Designing a minibinder against an acyl carrier protein

One serine sets an acyl carrier protein apart: it sits in an Asp-Ser-Leu motif and normally bears the arm that holds a growing acyl chain. Our target is an acyl carrier protein from Actinomycetes, and our binder is a helical protein of 76 residues.

Target sequence: MITEHSAGIIAALEDIYAEIKHVRRELNPSDHIVRDLDIDSLAAVELVVALERRFGLDLLGDGRAAGAQTVGDLVALLREAGA

Starting binder: SASEIERELKEFLGPESEDAHEVAVRAAHYVKEGIFTEKEVAEPLEKYIRSKIPGFSDEKVAKAMRIHSELIAALQ

Predicted complex (target, then binder):
């Protein structure tokens, strides 16, 4: 079950993903960032930078963003960081 | 020092690309933390710089990559 807050975060992720990969697709919590979304090392960095700017966060330093494997992991991280 | 090299990279990439400096610095820190190797980020970062700063010559891109490599070394 996706909350209204998490749906808003997923919508933002979909916009940023489209900017990085130049295709639009739905992002589901079970999607793997590397395996399913085909995000390589620098695309992952681009994603983190875009998220920090979108939500006014600082995600560098504790590695949690780099440790997220799925869209659901990333949404949970963003909610905990104050998105 | 790492801070001096970060500043050099920011000045070299210029004010017109607000994202390029931040992405390059983040990439260097992820290499320092062992999340990616320098080899893994080199080609993607080069492509990214070319896309964000399309006026950069090949020589300027190469210099940006040298400064980035110096930053990675300084962070060790």
């Amino acid at each position: 079950m996706i909350t209204e807050h998490s749906a808003g975060i997923i919508a933002a992720l979909e916009d940023i993903y489209a900017e990085i990969k130049h295709v639009r697709r739905e992002l589901n919590p079970s999607d793997h960032i590397v395996r399913d979304l085909d995000i390589d090392s620098l695309a992952a960095v681009e994603l983190v930078v875009a998220l920090e700017r979108r939500f006014g966060l600082d995600l560098l330093g504790d590695g949690r963003a780099a440790g997220a494997q799925t869209v659901g992991d990333l949404v949970a991280l963003l909610r905990e960081a104050g998105a | 020092s790492a801070s001096e090299i970060e500043r050099e990279l920011k000045e070299f990439l210029g004010p017109e690309s607000e994202d390029a400096h931040e992405v390059a610095v983040r990439a260097a820190h992820y290499v320092k933390e062992g999340i990616f190797t320098e080899k893994e980020v080199a080609e993607p970062l080069e492509k990214y710089i070319r896309s964000k700063i399309p006026g950069f010559s090949d020589e300027k891109v190469a210099k940006a990559m040298r400064i980035h490599s110096e930053l990675i070394a300084a962070l060790q």

Every structure and binding outcome here comes from a prediction model, and none has been measured. Each mutant is compared with the parent, the best design so far. We begin with a binder that the model cannot place reliably on the target.

1. With E22Q and E40Q, the mutant ranks about level with the parent. Gln22, on the binder's second helix, hydrogen-bonds to target Arg53, while Gln40, on the third, makes a backbone hydrogen bond with target Ser41, the motif serine. These polar contacts bring no clear advantage, and we keep the starting design.

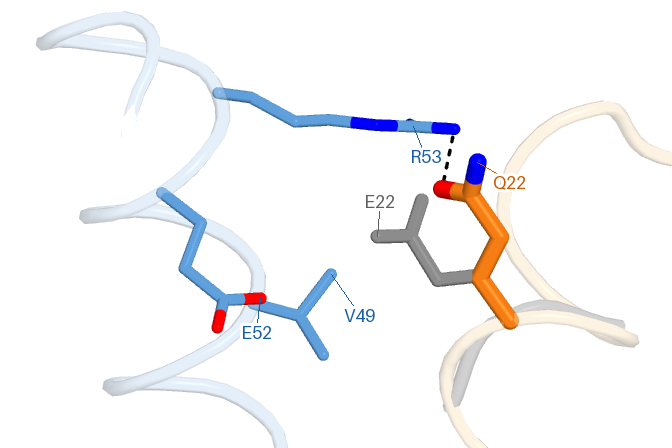
E22Q near target Val49, Glu52 and Arg53, with the old side chain in gray, the new one in orange and target residues in blue. Throughout, dashed lines are the polar contacts of just the one model drawn; the discussion ignores those that don't recur across predictions.

2. V41E scores below the parent. It puts a charge in place of a small hydrophobic side chain on the binder's third helix. Neither design docks convincingly, so contacts cannot tell us why it loses.

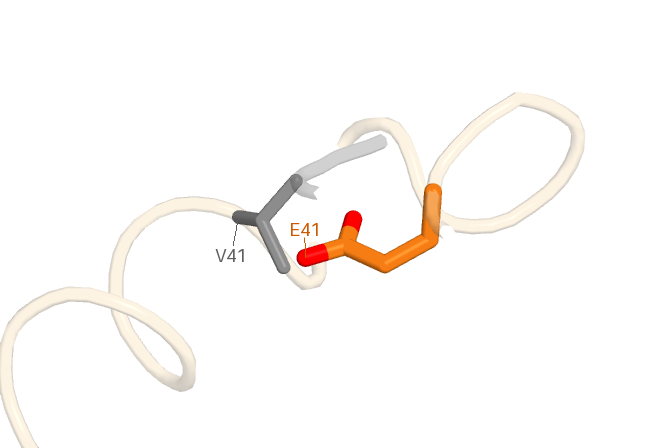
V41E, with the old binder laid onto the new pose and no target residue close enough to draw.

3. The pair E43D and P44M ranks lower than the parent. On the binder's third helix, an acid gets shorter and a rigid proline becomes a flexible methionine. The binding mode stays uncertain, and we cannot blame either substitution individually.

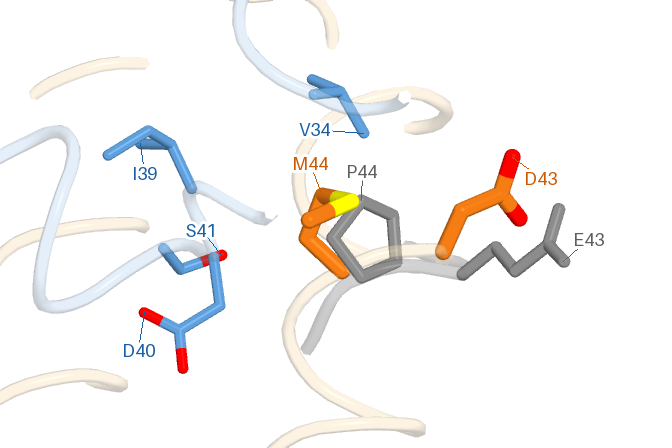
E43D and P44M near target Val34, Ile39, Asp40 and Ser41, with the old binder laid onto the new pose.

4. E40D leaves predicted affinity essentially unchanged. The binder keeps its negative charge on a side chain one carbon shorter, and still finds no settled position. The parent stays.

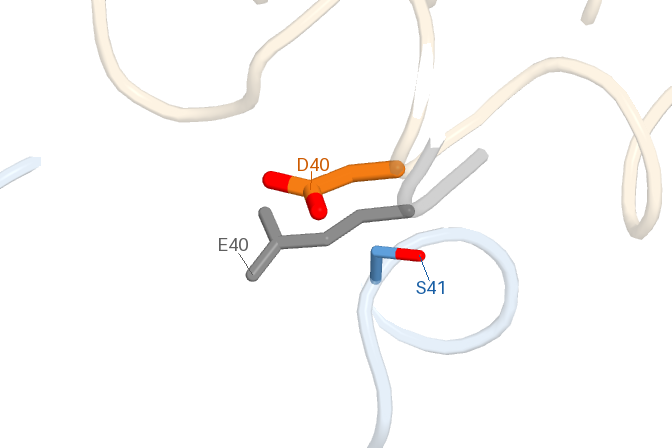
E40D beside target Ser41.

5. Together, F36Y and Y48L underperform in silico. The binder gains a hydroxyl in the loop between its second and third helices, and loses an aromatic ring on the third. There is no trustworthy interface from which to read a cause.

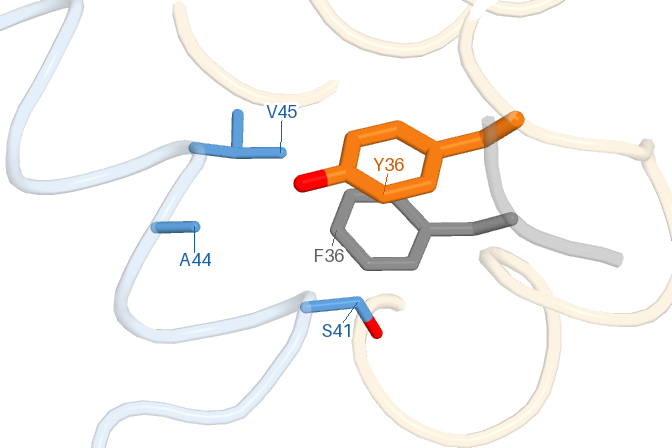
F36Y near target Ser41, Ala44 and Val45.

6. With V23Y, predicted affinity decreases. A large ring with a polar tip replaces a compact side chain on the binder's second helix. It may be too bulky, though the placement is too uncertain to say.

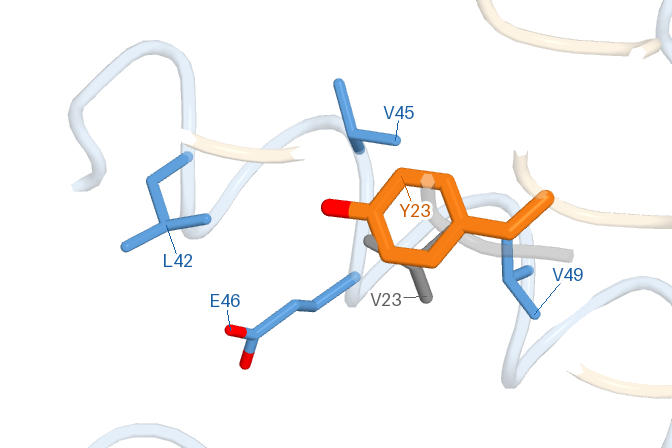
V23Y near target Leu42, Val45, Glu46 and Val49.

7. E22I with V23I scores above the parent, and we now have an interface to read. Binder Ile23 lies against target Leu42, Val45, Glu46 and Val49, along the helix that begins at the motif serine. Binder Ile22 only grazes target Val49 and Arg53. Isoleucine plausibly covers this largely nonpolar stripe better than valine, without the bulk of tyrosine, but the two substitutions share the credit. Both go forward.

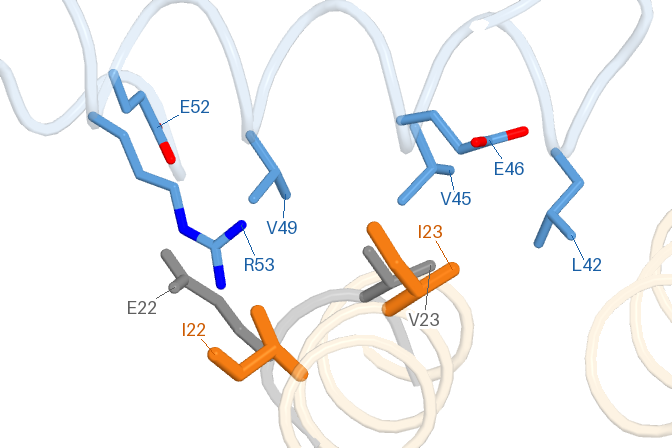
E22I and V23I near target Leu42, Val45, Glu46, Val49, Glu52 and Arg53.

8. For Y30F, predicted affinity increases sharply. The ring, on the binder's second helix, meets target Val45, Val48 and Leu60 both before and after. All we remove is a hydroxyl, which is probably costly to bury among these hydrophobic side chains. The surroundings adjust too: binder Arg26 gains a salt bridge to target Asp58, binder Ile35 reaches target Ala65, and binder Glu33 takes over from His29 against target Leu60. This mutant becomes the parent.

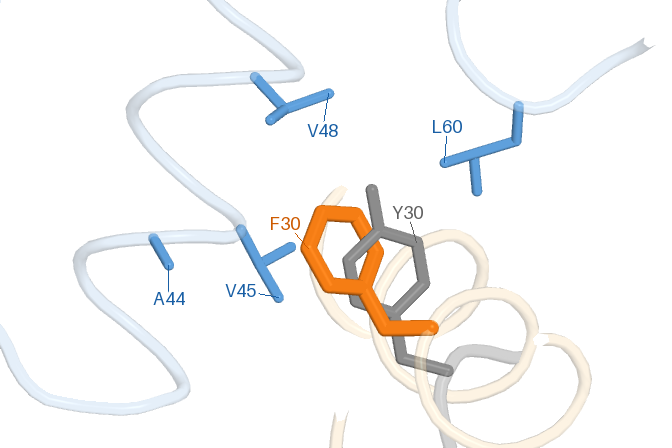
Y30F near target Ala44, Val45, Val48 and Leu60.

9. I22E plus Y48R ranks far lower than the parent. Binder Glu22 turns a glancing contact into a salt bridge with target Arg53. Binder Arg48 touches target Leu42, as the tyrosine did, and now pairs its charge with target Glu46. Meanwhile, binder Arg26 leaves target Val45, and binder Glu33 leaves target Leu60. Exposed salt bridges must compete with water, and here they apparently fail to make up for lost packing.

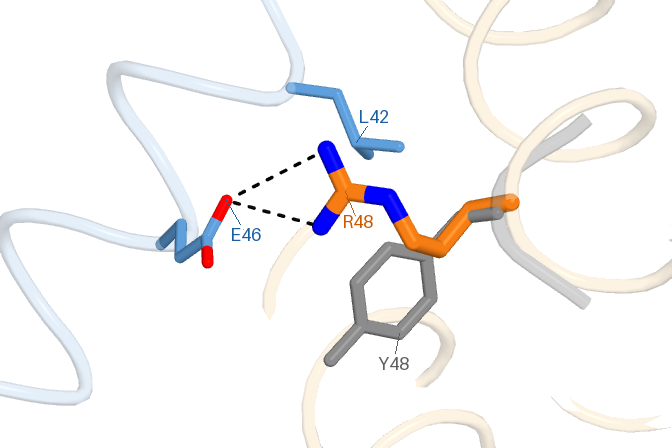
Y48R beside target Leu42 and Glu46.

10. The combination of F30Y and I35V scores far below the parent. With its hydroxyl back, binder residue 30 keeps target Val45 and Leu60 but loses Val48. In the binder's loop, Ile35 rested on target Ala65 and Ala66, whereas the shorter valine just brushes Ala66. The bridge from binder Arg26 to target Asp58 also goes, as do the contacts of binder Glu33 with target Leu60 and binder Phe36 with target Ala44. This agrees with mutant 8, although the valine may add to the loss.

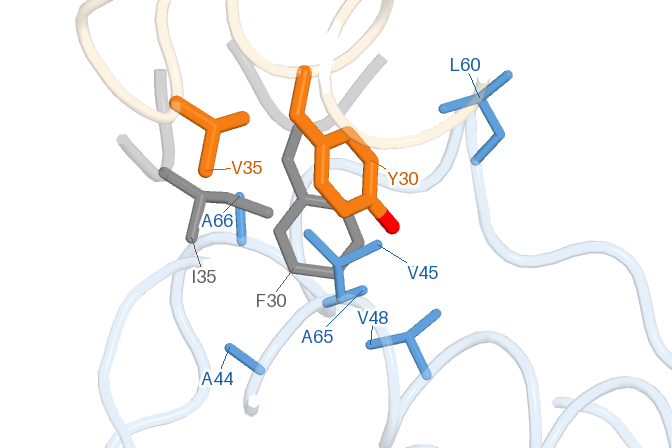
F30Y and I35V near target Ala44, Val45, Val48, Leu60, Ala65 and Ala66.

11. I22L and F30N together underperform badly in silico, and the model can no longer place the binder. Leucine is a conservative swap at a position that hardly touched the target. Asparagine is the likelier cause, since it offers a small polar amide to target Val45, Val48 and Leu60 in place of a hydrophobic ring.

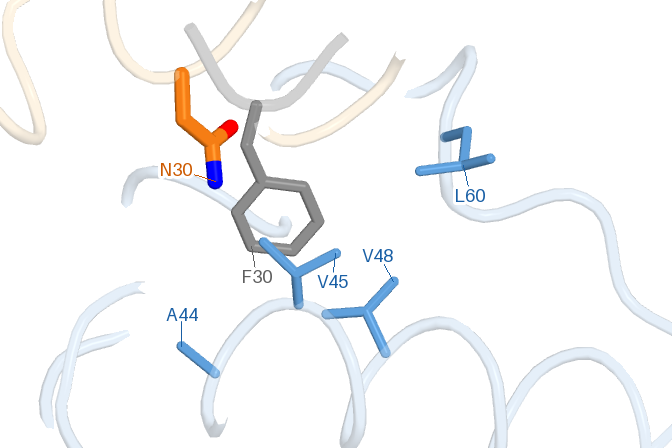
F30N near target Ala44, Val45, Val48 and Leu60.

12. With F36Q and P44I, predicted affinity decreases steeply. In the parent, binder Phe36 covers target Ser41 and Ala44, and binder Pro44 leans on target Leu42. The mutant has no dependable binding mode. Glutamine may be too polar for that spot, or losing proline may reshape the binder's third helix.

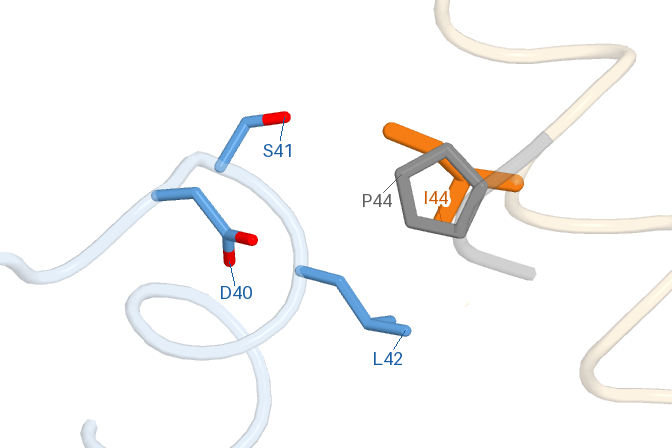
P44I near target Asp40, Ser41 and Leu42.

13. D19E with F36M scores about the same as the parent. On the binder's second helix, the longer Glu19 forms a salt bridge with target Arg53, which the aspartate only skimmed. Binder Met36 holds target Ser41 but lets go of Ala44. Binder Ile23 also loses target Leu42, and binder Tyr48 loses target Glu46. Gains and losses may cancel, and we adopt neither substitution.

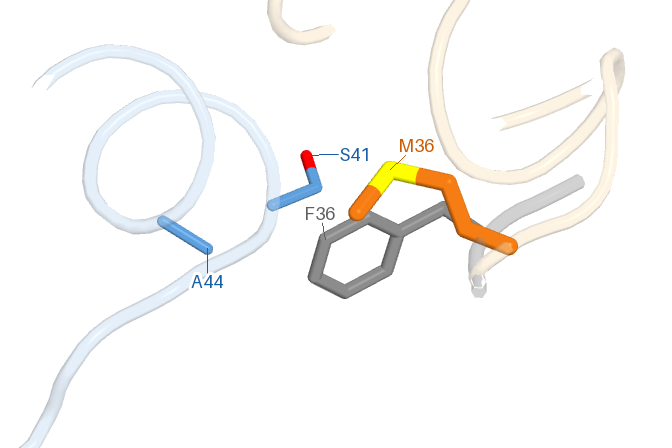
F36M beside target Ser41 and Ala44.

14. Paired in the binder's loop, I35E and F36Y rank far lower than the parent. Glu35 keeps target Ala66 but loses Ala65, and Tyr36 keeps target Ser41 but loses Ala44. Binder Ile22 and His29 pick up target Val49 and Leu60, respectively, yet the bridge from binder Arg26 to target Asp58 breaks. A charge and a hydroxyl seem poor partners for a surface of alanine methyl groups.

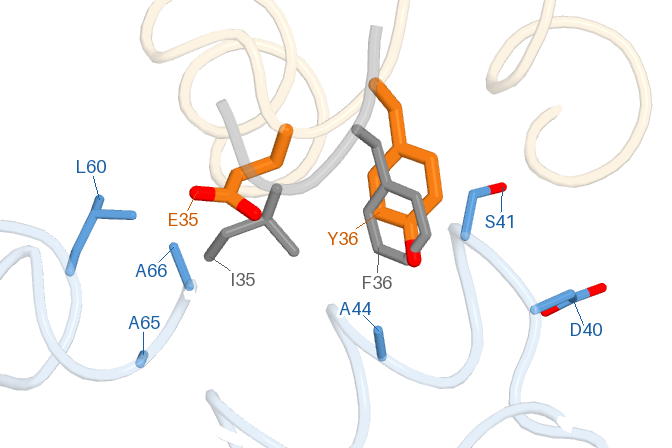
I35E and F36Y near target Asp40, Ser41, Ala44, Leu60, Ala65 and Ala66.

15. E40T and L45I, both on the binder's third helix, together outperform the parent in silico. Thr40 barely reaches target Ser41, where the glutamate made a backbone hydrogen bond, and Ile45 has a lighter touch on target Leu42 than the leucine did. Binder Ile23 and Pro44 also lose target Leu42, and binder Arg26 loses target Val45. The contacts thin out, so they do not explain the gain. We carry both substitutions forward.

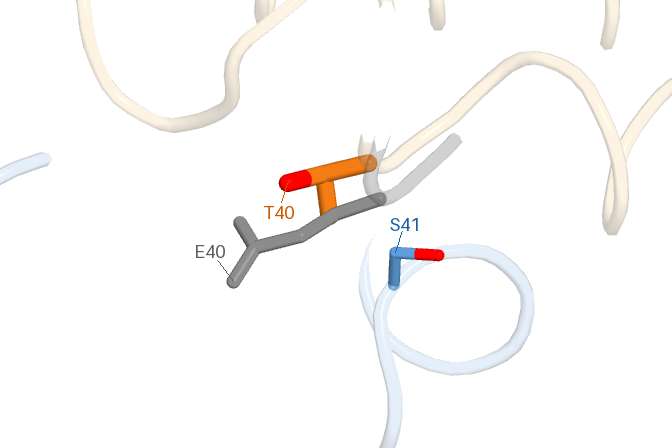
E40T beside target Ser41.

16. F36W scores far below the parent. Binder Phe36 sat against target Ser41 and Ala44, but with tryptophan the docking becomes unreliable. As this is a single substitution, the loss belongs to this position. The double ring is probably too large to fit against the target helix.

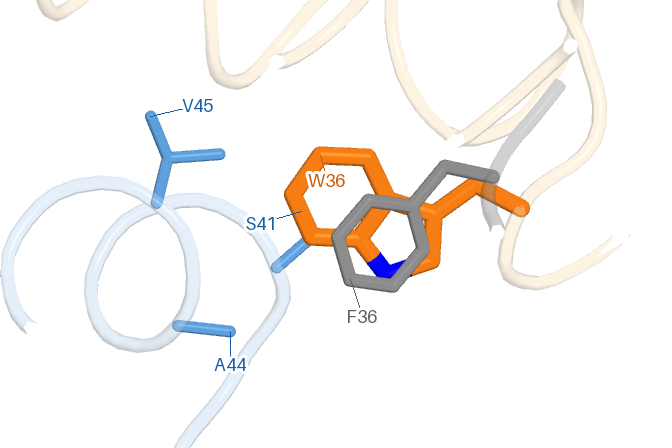
F36W near target Ser41, Ala44 and Val45.

17. For A27M with F30E, predicted affinity decreases drastically, and no convincing complex remains. In the parent, binder Ala27 sits against target Val45, and binder Phe30 against target Ala44, Val45, Val48 and Leu60. Glutamate would bury a charge in that hydrophobic patch, while methionine may crowd the space that alanine fills. Either could be enough.

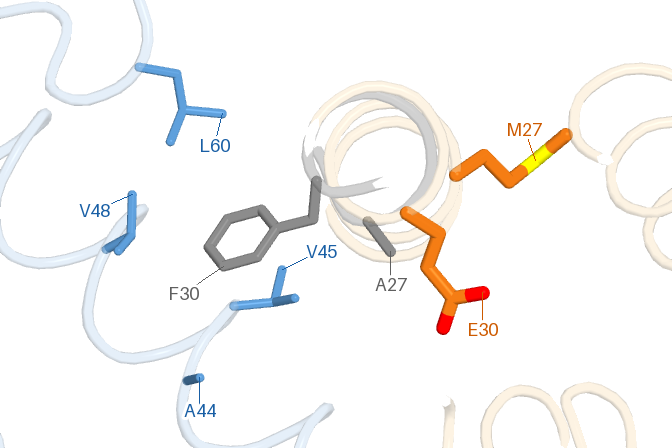
A27M and F30E near target Ala44, Val45, Val48 and Leu60, with the mutant laid onto the earlier design's pose.

18. I45Y and Y48H together rank far lower than the parent, and the binder's placement becomes doubtful. Before, binder Tyr48 rested on target Leu42, and binder Ile45 just touched it. Histidine offers that leucine a smaller, more polar ring, and a tyrosine at binder position 45 may be hard to accommodate.

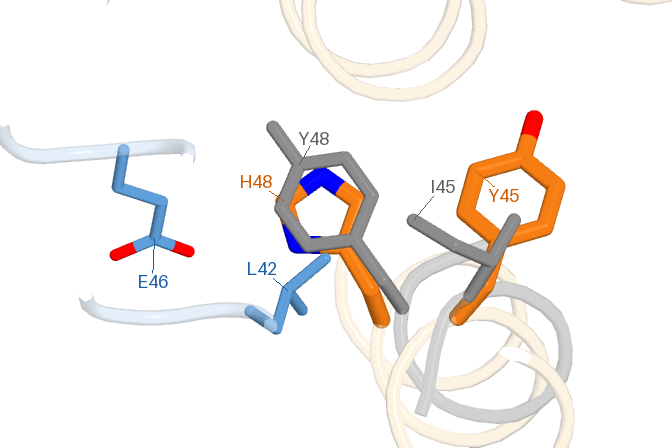
I45Y and Y48H near target Leu42 and Glu46.

19. With F30M and E33L, predicted affinity increases. Binder Met30 meets the same target residues as the phenylalanine: Ala44, Val45, Val48 and Leu60. So this patch does not need an aromatic ring. Near the end of the binder's second helix, Leu33 settles onto target Leu60 and Gly63, which the glutamate only grazed. Trading a charge for hydrophobic cover could explain the gain, though neither substitution is tested alone. We keep both.

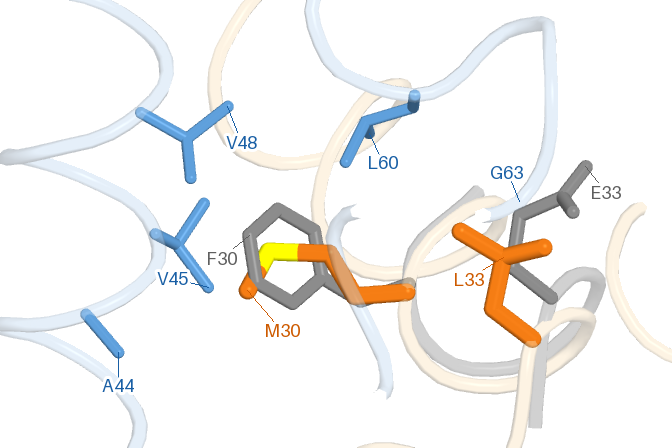
F30M and E33L near target Ala44, Val45, Val48, Leu60 and Gly63.

Mutant 19 is our best design. It carries E22I, V23I, Y30M, E33L, E40T and L45I, ranks far higher than the start, and has a confidently predicted interface.

Final binder: SASEIERELKEFLGPESEDAHIIAVRAAHMVKLGIFTEKTVAEPIEKYIRSKIPGFSDEKVAKAMRIHSELIAALQ

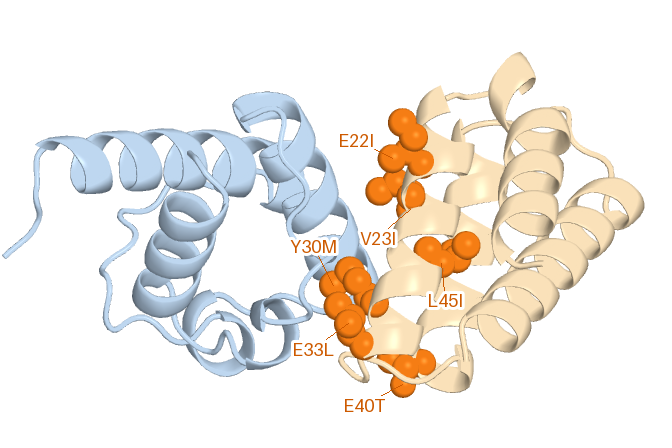
The final complex, with the target in pale blue, the binder in pale orange and side chains that differ from the start as orange spheres.

So what does this target want? The predictions favor hydrophobic cover for target Val45, Val48, Val49 and Leu60, supplied mainly by the binder's second helix. The clearest preference is at binder position 30, for a sizeable nonpolar side chain such as phenylalanine or methionine. Around it, the best design uses isoleucine at 22 and 23, a small alanine at 27 and leucine at 33.

At the edges, the model favors keeping binder Ile35 on target Ala65 and Ala66, binder Phe36 on target Ser41 and Ala44, and binder Tyr48 on target Leu42, though most evidence here comes from paired substitutions. Charges sit around the rim, where binder Arg26 pairs with target Glu52 and Asp58, and binder Asp19 with target Arg53.

The predictions argue against polar groups at binder position 30, even one hydroxyl, and against oversized rings such as tyrosine at 23 or tryptophan at 36. They also give no reason to trade hydrophobic packing for extra salt bridges.